Engineer: The target is a DUF7344 domain-containing protein from Halopelagius: MAVPTQRITEELISPADLTEDEYYRLLSDERRRIVLQTLTDLELPLSVSELAREVAERETESDAGASVPEIRSVETDLHHVHLPLLDDHGIVEYDWQANHIRRS

The starting design is a 93-residue minibinder: MIERFYRLFAGFVYDLELFRDLSESMDFGDRDKVRGMKRSHRFLRRSYDEMARILRRAGISDEERDRLLREIDEKNRLARRIYREWLRRRRAQ

This is the structural model for those sequences.
Amino acid sequence: MAVPTQRITEELISPADLTEDEYYRLLSDERRRIVLQTLTDLELPLSVSELAREVAERETESDAGASVPEIRSVETDLHHVHLPLLDDHGIVEYDWQANHIRRS
Amino acid sequence: MIERFYRLFAGFVYDLELFRDLSESMDFGDRDKVRGMKRSHRFLRRSYDEMARILRRAGISDEERDRLLREIDEKNRLARRIYREWLRRRRAQ
């Protein structure tokens, strides 16, 4: 399932704050696109674990829902890769110590 | 003071567990994951330094301080070992 890239960009990312290369890079990763869409759909603040569960549910093809290993895989990537990157660009505020995401 | 230590310690343990998971599932061609490994290692070191600083200044017994320092030292050594092994595997690519 494809995530609508243009709507995510307009709602979360101010055009004046990013170079074209930064914009491309942020949207180049399939999981990160799902993360951005999920963040537009949910109310903040969220814990990393809550976000990971929701992203994993959106990624899974199973009618039984996302498995524990799938959620853990997303949680790992969020914590170490995606949330820090989004925080660097001012898209969210990520508290590494408390593992919470706030609106920028 | 000691309450802040325990909050940092809970986060440190969590971060270390996910750090190990990331290192084991790493795609070395993924620049964002490589950057994430380096950033996470740096952050684990900063967290260790802050916890150690708190313990040295906390109004707790020498015995409790030393026990907690040994606990975080062990975890810090694990973090460093994970990172060294990851670097070795990356060079072998």

Where do they meet?

Analyst: The binder's first two helices lie against a mostly helical site. On helix 1, binder Y14, D15, L18 and L22 meet the target stretch from R72 to H80. Helix 2 reaches target R25, R32, P84, D88 and W96. All the structures and outcomes here are computed predictions, and none is measured.

Engineer: What does R35E do?

Analyst: It ranks better and becomes the current lead. Binder R35, on helix 2, sits near the equally positive target R25. Glutamate turns that likely repulsion into a salt bridge.

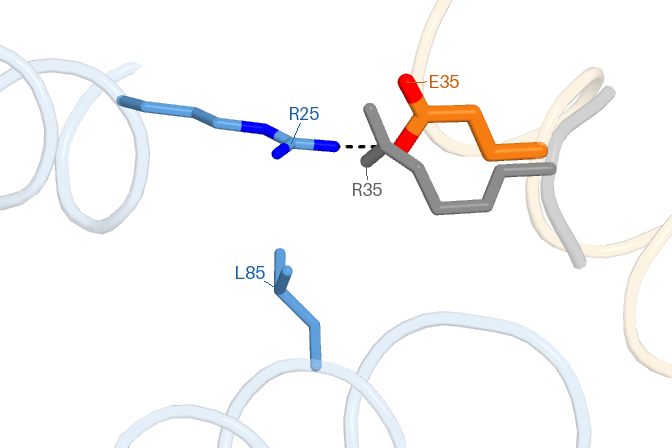
R35E near target R25 and L85, with the old side chain gray, the new one orange and target residues blue. Each close-up shows one of several predicted models, with close polar atoms joined by dashes; the text follows the consensus of the predictions, so the two can differ.

Engineer: And E35T+R39Y, both on helix 2?

Analyst: The pair is predicted to be very damaging, with no reliable pose. In the current lead, E35 pairs with target R25, while R39 pairs with target D88 and rests on P84. Neutral side chains cannot keep those salt bridges, though the blame cannot be divided between them.

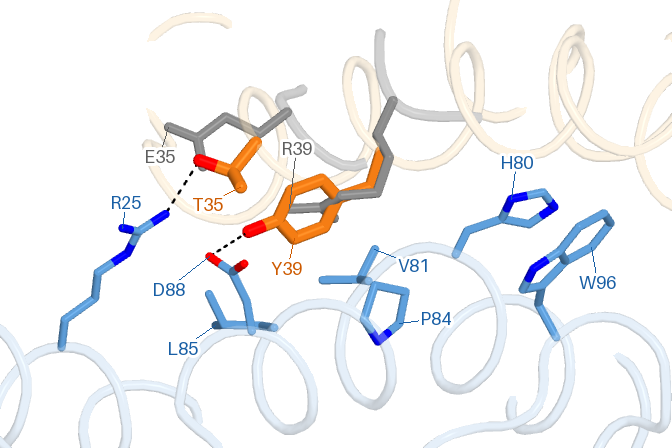
E35T+R39Y with target R25, P84, D88 and W96.

Engineer: How does L18Y fare?

Analyst: It ranks far worse. Binder L18 nestles among target R72, E75, T76 and H79. The variant has no dependable placement, perhaps because a rigid ring fits that space poorly.

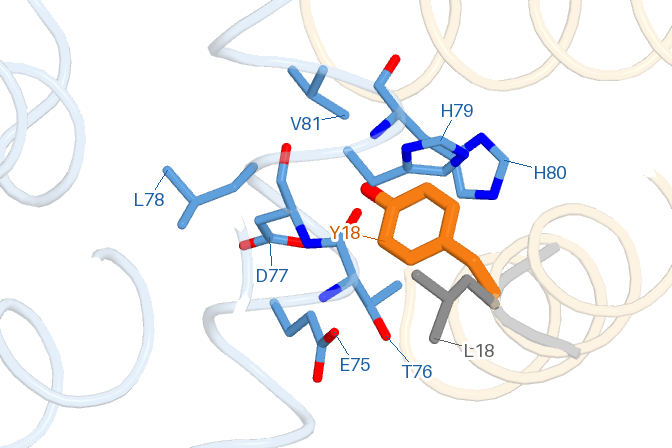
L18Y laid onto the current lead's pose, with target E75, T76, H79 and H80.

Engineer: What about G11A+F19Y on helix 1?

Analyst: This variant is predicted to be advantageous and takes over as the current lead. Alanine gives position 11 a contact with target Q97 that glycine lacks, and it generally stabilizes helices. Y19 only grazes target H80, where F19 has a backbone hydrogen bond. Some other contacts fade, including the E35 salt bridge, and neither mutation can be credited alone.

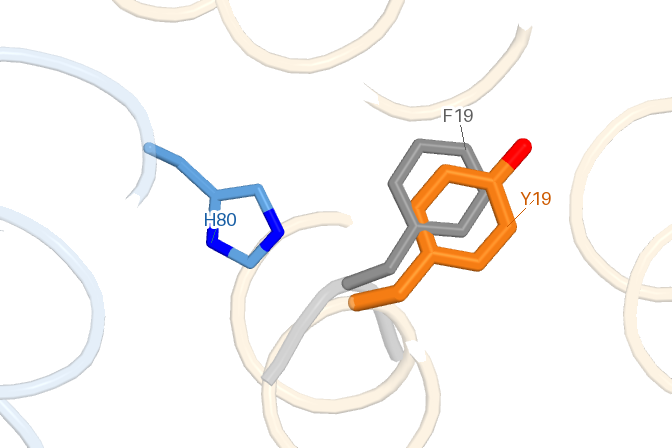
The F19Y mutation of this pair, beside target H80.

Engineer: Y14R?

Analyst: It ranks much worse. Binder Y14 hydrogen-bonds to target E75 and lies against E75, H79 and N99. Arginine makes a salt bridge to E75 and a hydrogen bond to N99, but loses that packing. The ring's fit seems to matter more than charge pairing.

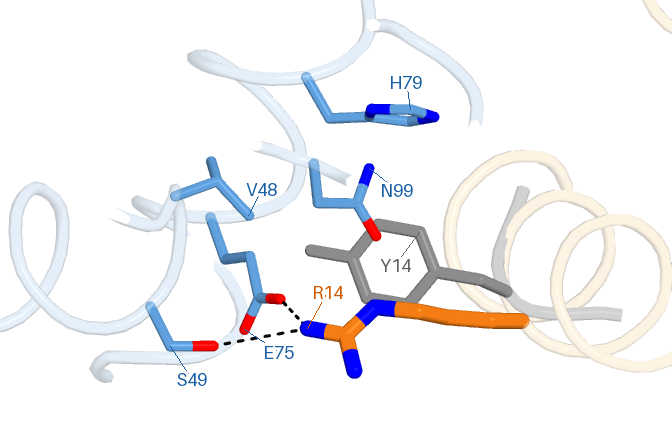
Y14R among target E75, H79 and N99.

Engineer: What happens with L18D+F43H?

Analyst: It is predicted to be severely damaging, and no convincing complex forms. Binder F43, on helix 2, has no consistent target contact in the current lead, whereas L18 touches target R72, T76 and H79. Burying a charge at 18 is a plausible cause, but this variant does not isolate it.

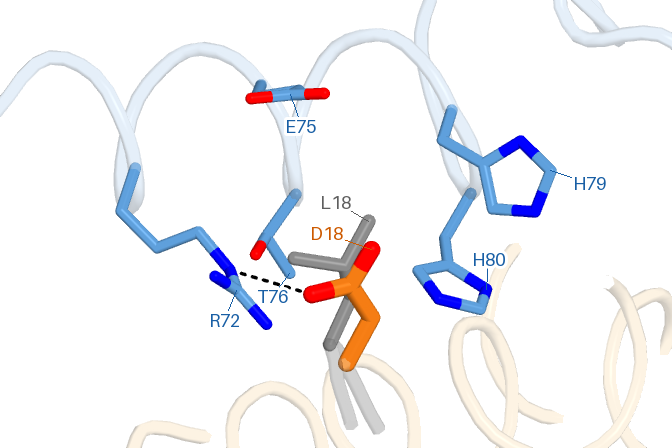
The L18D mutation of this pair, with target R72, T76 and H79.

Engineer: And G36F?

Analyst: That ranks far worse, with no settled pose. Binder G36, on helix 2, just brushes target H80. Glycine may leave clearance that a phenyl ring would obstruct.

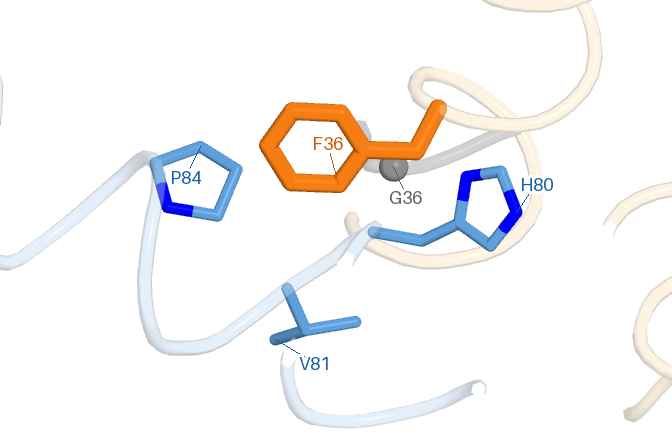
G36F near target H80, V81 and P84.

Engineer: How about L18N?

Analyst: The prediction is that it is highly damaging. Asparagine hydrogen-bonds to target T76 and touches T76 and H80, but gives up leucine's contacts with R72 and H79. A polar bond apparently cannot replace a well-fitted hydrophobic side chain here.

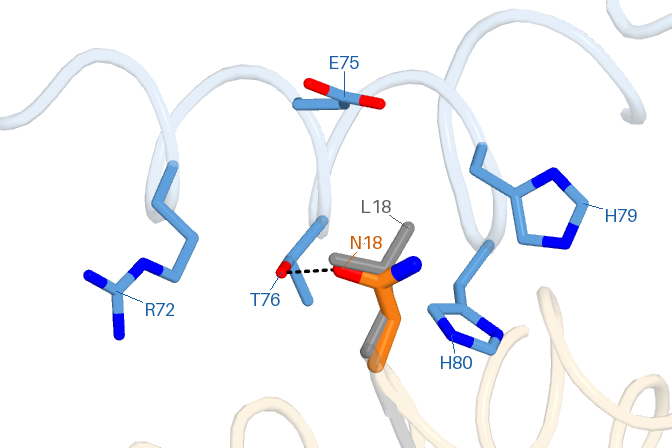
L18N with target R72, T76, H79 and H80.

Engineer: What does L22K do?

Analyst: It ranks far worse and leaves the binder's position uncertain. Binder L22, on helix 1, rests against target T76 and H80. Lysine's long, charged side chain probably covers that patch less well than leucine.

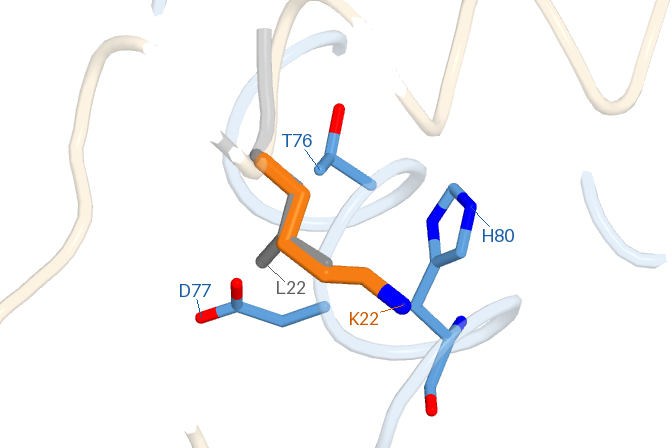
L22K laid onto the current lead's pose, with target T76, D77 and H80.

Engineer: R39Q?

Analyst: It ranks worse. Glutamine loses the salt bridge to target D88 and the contact with P84, and only skims W96, which arginine lies against. Both reach and positive charge appear useful here.

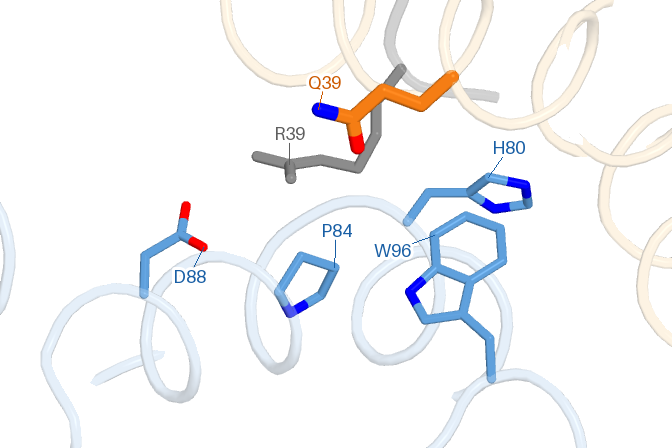
R39Q with target P84, D88 and W96.

Engineer: And L22V?

Analyst: It is predicted to be damaging. Valine still touches target T76 and H80, so the contacts alone do not explain the loss. It is shorter and less suited to helices than leucine, and either could matter.

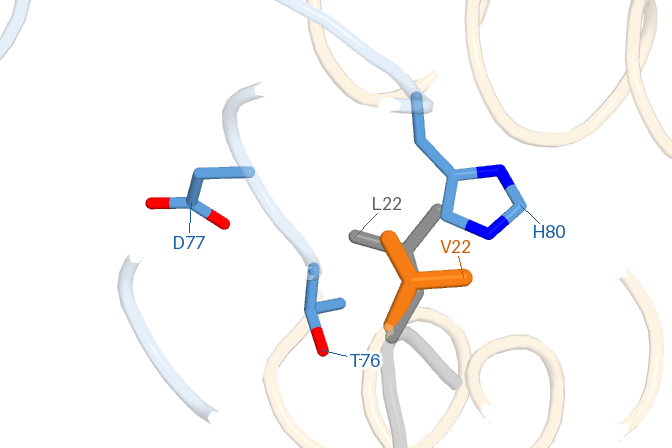
L22V beside target T76, D77 and H80.

Engineer: What is the outcome for Y14E?

Analyst: It ranks much worse, with no trustworthy pose. Glutamate removes the ring that lies on target E75, H79 and N99, and would put a negative charge beside E75. Since both charges fare badly here, losing the ring is the likely common cause.

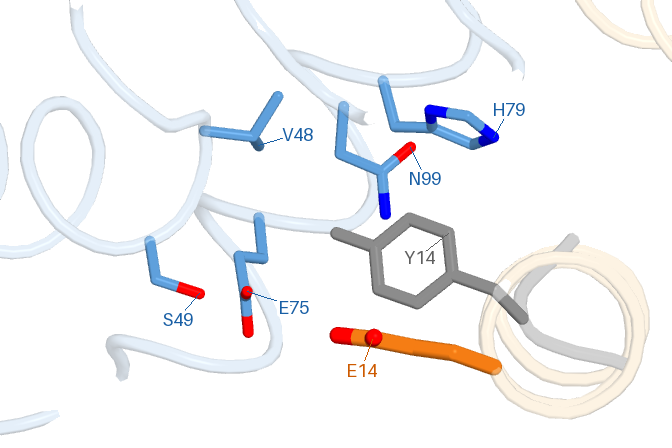
Y14E among target E75, H79 and N99.

Engineer: How does K33F compare?

Analyst: It is predicted to be tolerated, ranking about level, so the current lead keeps K33. This helix 2 lysine forms a salt bridge with target D77, while phenylalanine makes only a faint contact with V81. That bridge seems dispensable.

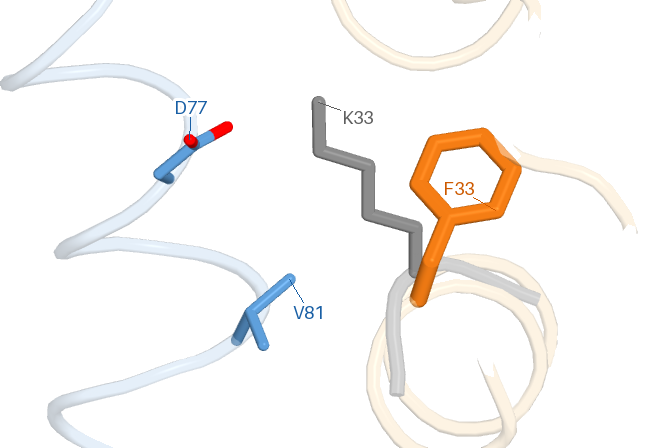
K33F near target D77 and V81.

Engineer: What about L18W+L22N?

Analyst: The variant ranks far worse and finds no clear placement. The two leucines together cover target R72, T76, H79 and H80. Added bulk at 18 and polarity at 22 could each spoil that fit.

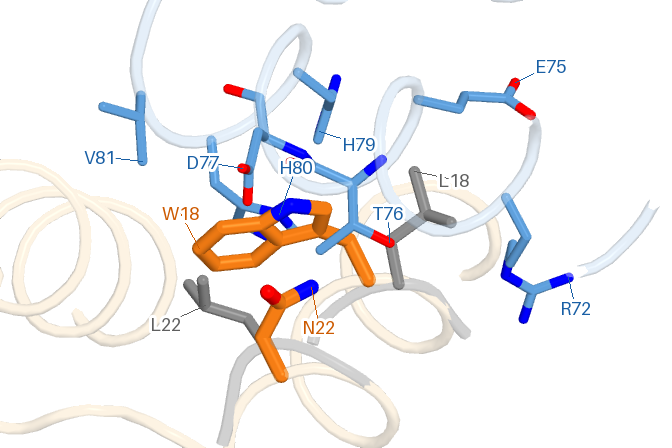
L18W+L22N laid onto the current lead's pose, with target R72, T76, H79 and H80.

Engineer: And Y14W+L22E?

Analyst: It is predicted to be very damaging, without a credible pose. Tryptophan lacks the hydroxyl that tyrosine offers target E75, and glutamate puts a charge where leucine meets T76 and H80. The pairing leaves open whether W14 alone would be tolerated.

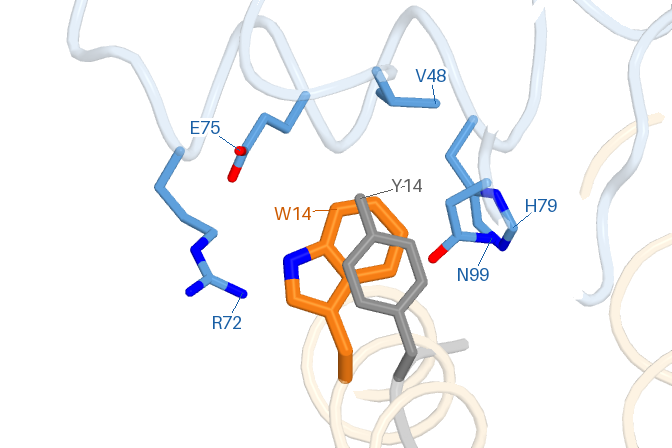
The Y14W mutation of this pair, with target E75, H79 and N99.

Engineer: L22M+R39W?

Analyst: It ranks far worse, and its pose is unresolved. Methionine stays hydrophobic but changes the shape facing target T76 and H80. Tryptophan cannot keep arginine's salt bridge to target D88. Either or both may be responsible.

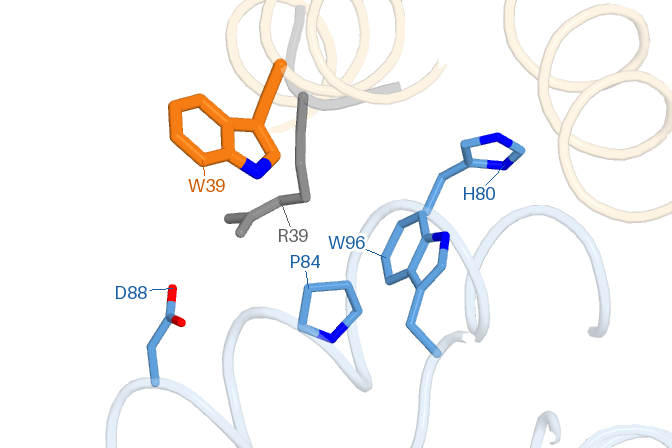
The R39W mutation of this pair, laid onto the current lead's pose, with target P84, D88 and W96.

Engineer: What does D30N do?

Analyst: It is predicted to be advantageous and becomes the current lead. Binder D30, in the loop between the first two helices, lies close to target D29. Asparagine is similar in size but neutral, and hardly touches D29, so the gain probably comes from relieving repulsion.

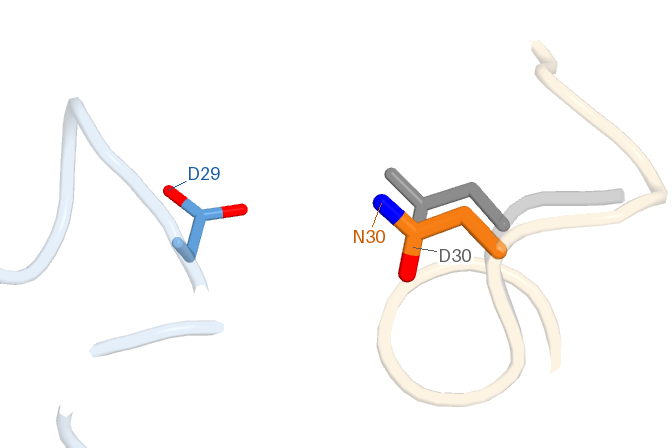
D30N beside target D29.

Engineer: And D15S?

Analyst: It ranks better and is carried forward. Serine keeps aspartate's hydrogen bond to target H79, adds packing on H79 and W96, and gains a backbone hydrogen bond to H80. Binder L8, Y19 and S40 also gain contacts, though R39 slips off W96. The smaller, neutral side chain may let helix 1 settle closer.

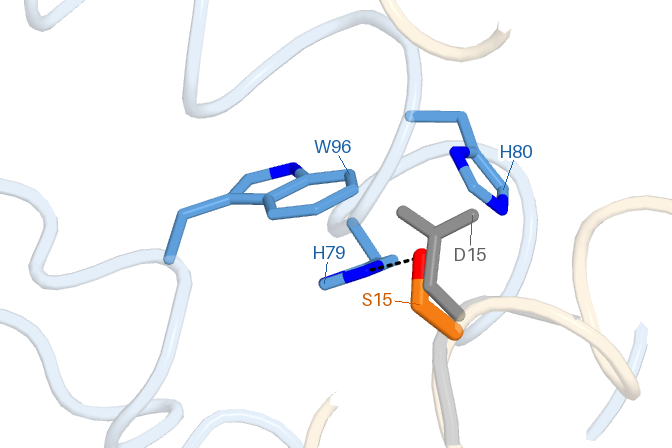
D15S with target H79, H80 and W96.

Engineer: Which design is best overall?

Analyst: The one carrying G11A+D15S+F19Y+D30N+R35E, which ranks far better than the start and has a confidently predicted interface: MIERFYRLFAAFVYSLELYRDLSESMDFGNRDKVEGMKRSHRFLRRSYDEMARILRRAGISDEERDRLLREIDEKNRLARRIYREWLRRRRAQ

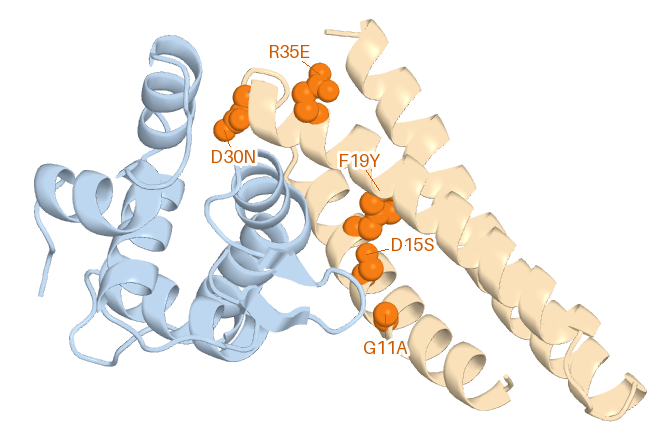
The final complex, with the target pale blue, the binder pale orange and the side chains that differ from the start as orange spheres.

Engineer: What does this target want from a binder?

Analyst: The predictions favor a close fit between helix 1 and target R72 to H80. That means tyrosine at binder 14, leucines at 18 and 22, and a small, neutral hydrogen-bonding residue at 15. A11 and Y19 are favored as a pair.

On helix 2, they favor arginine at 39, facing target D88 and P84, and room left by glycine at 36, while 33 seems more forgiving. Binder D21 and D32 also pair with target arginines, though neither is varied.

The things to avoid are charge at 14, polar or bulky replacements at 18, and lysine or valine at 22. Like charges are disfavored too, whether binder 30 facing target D29 or binder 35 facing target R25. The E35 salt bridge is absent from the final model, so removing repulsion there may matter more than making a new bond.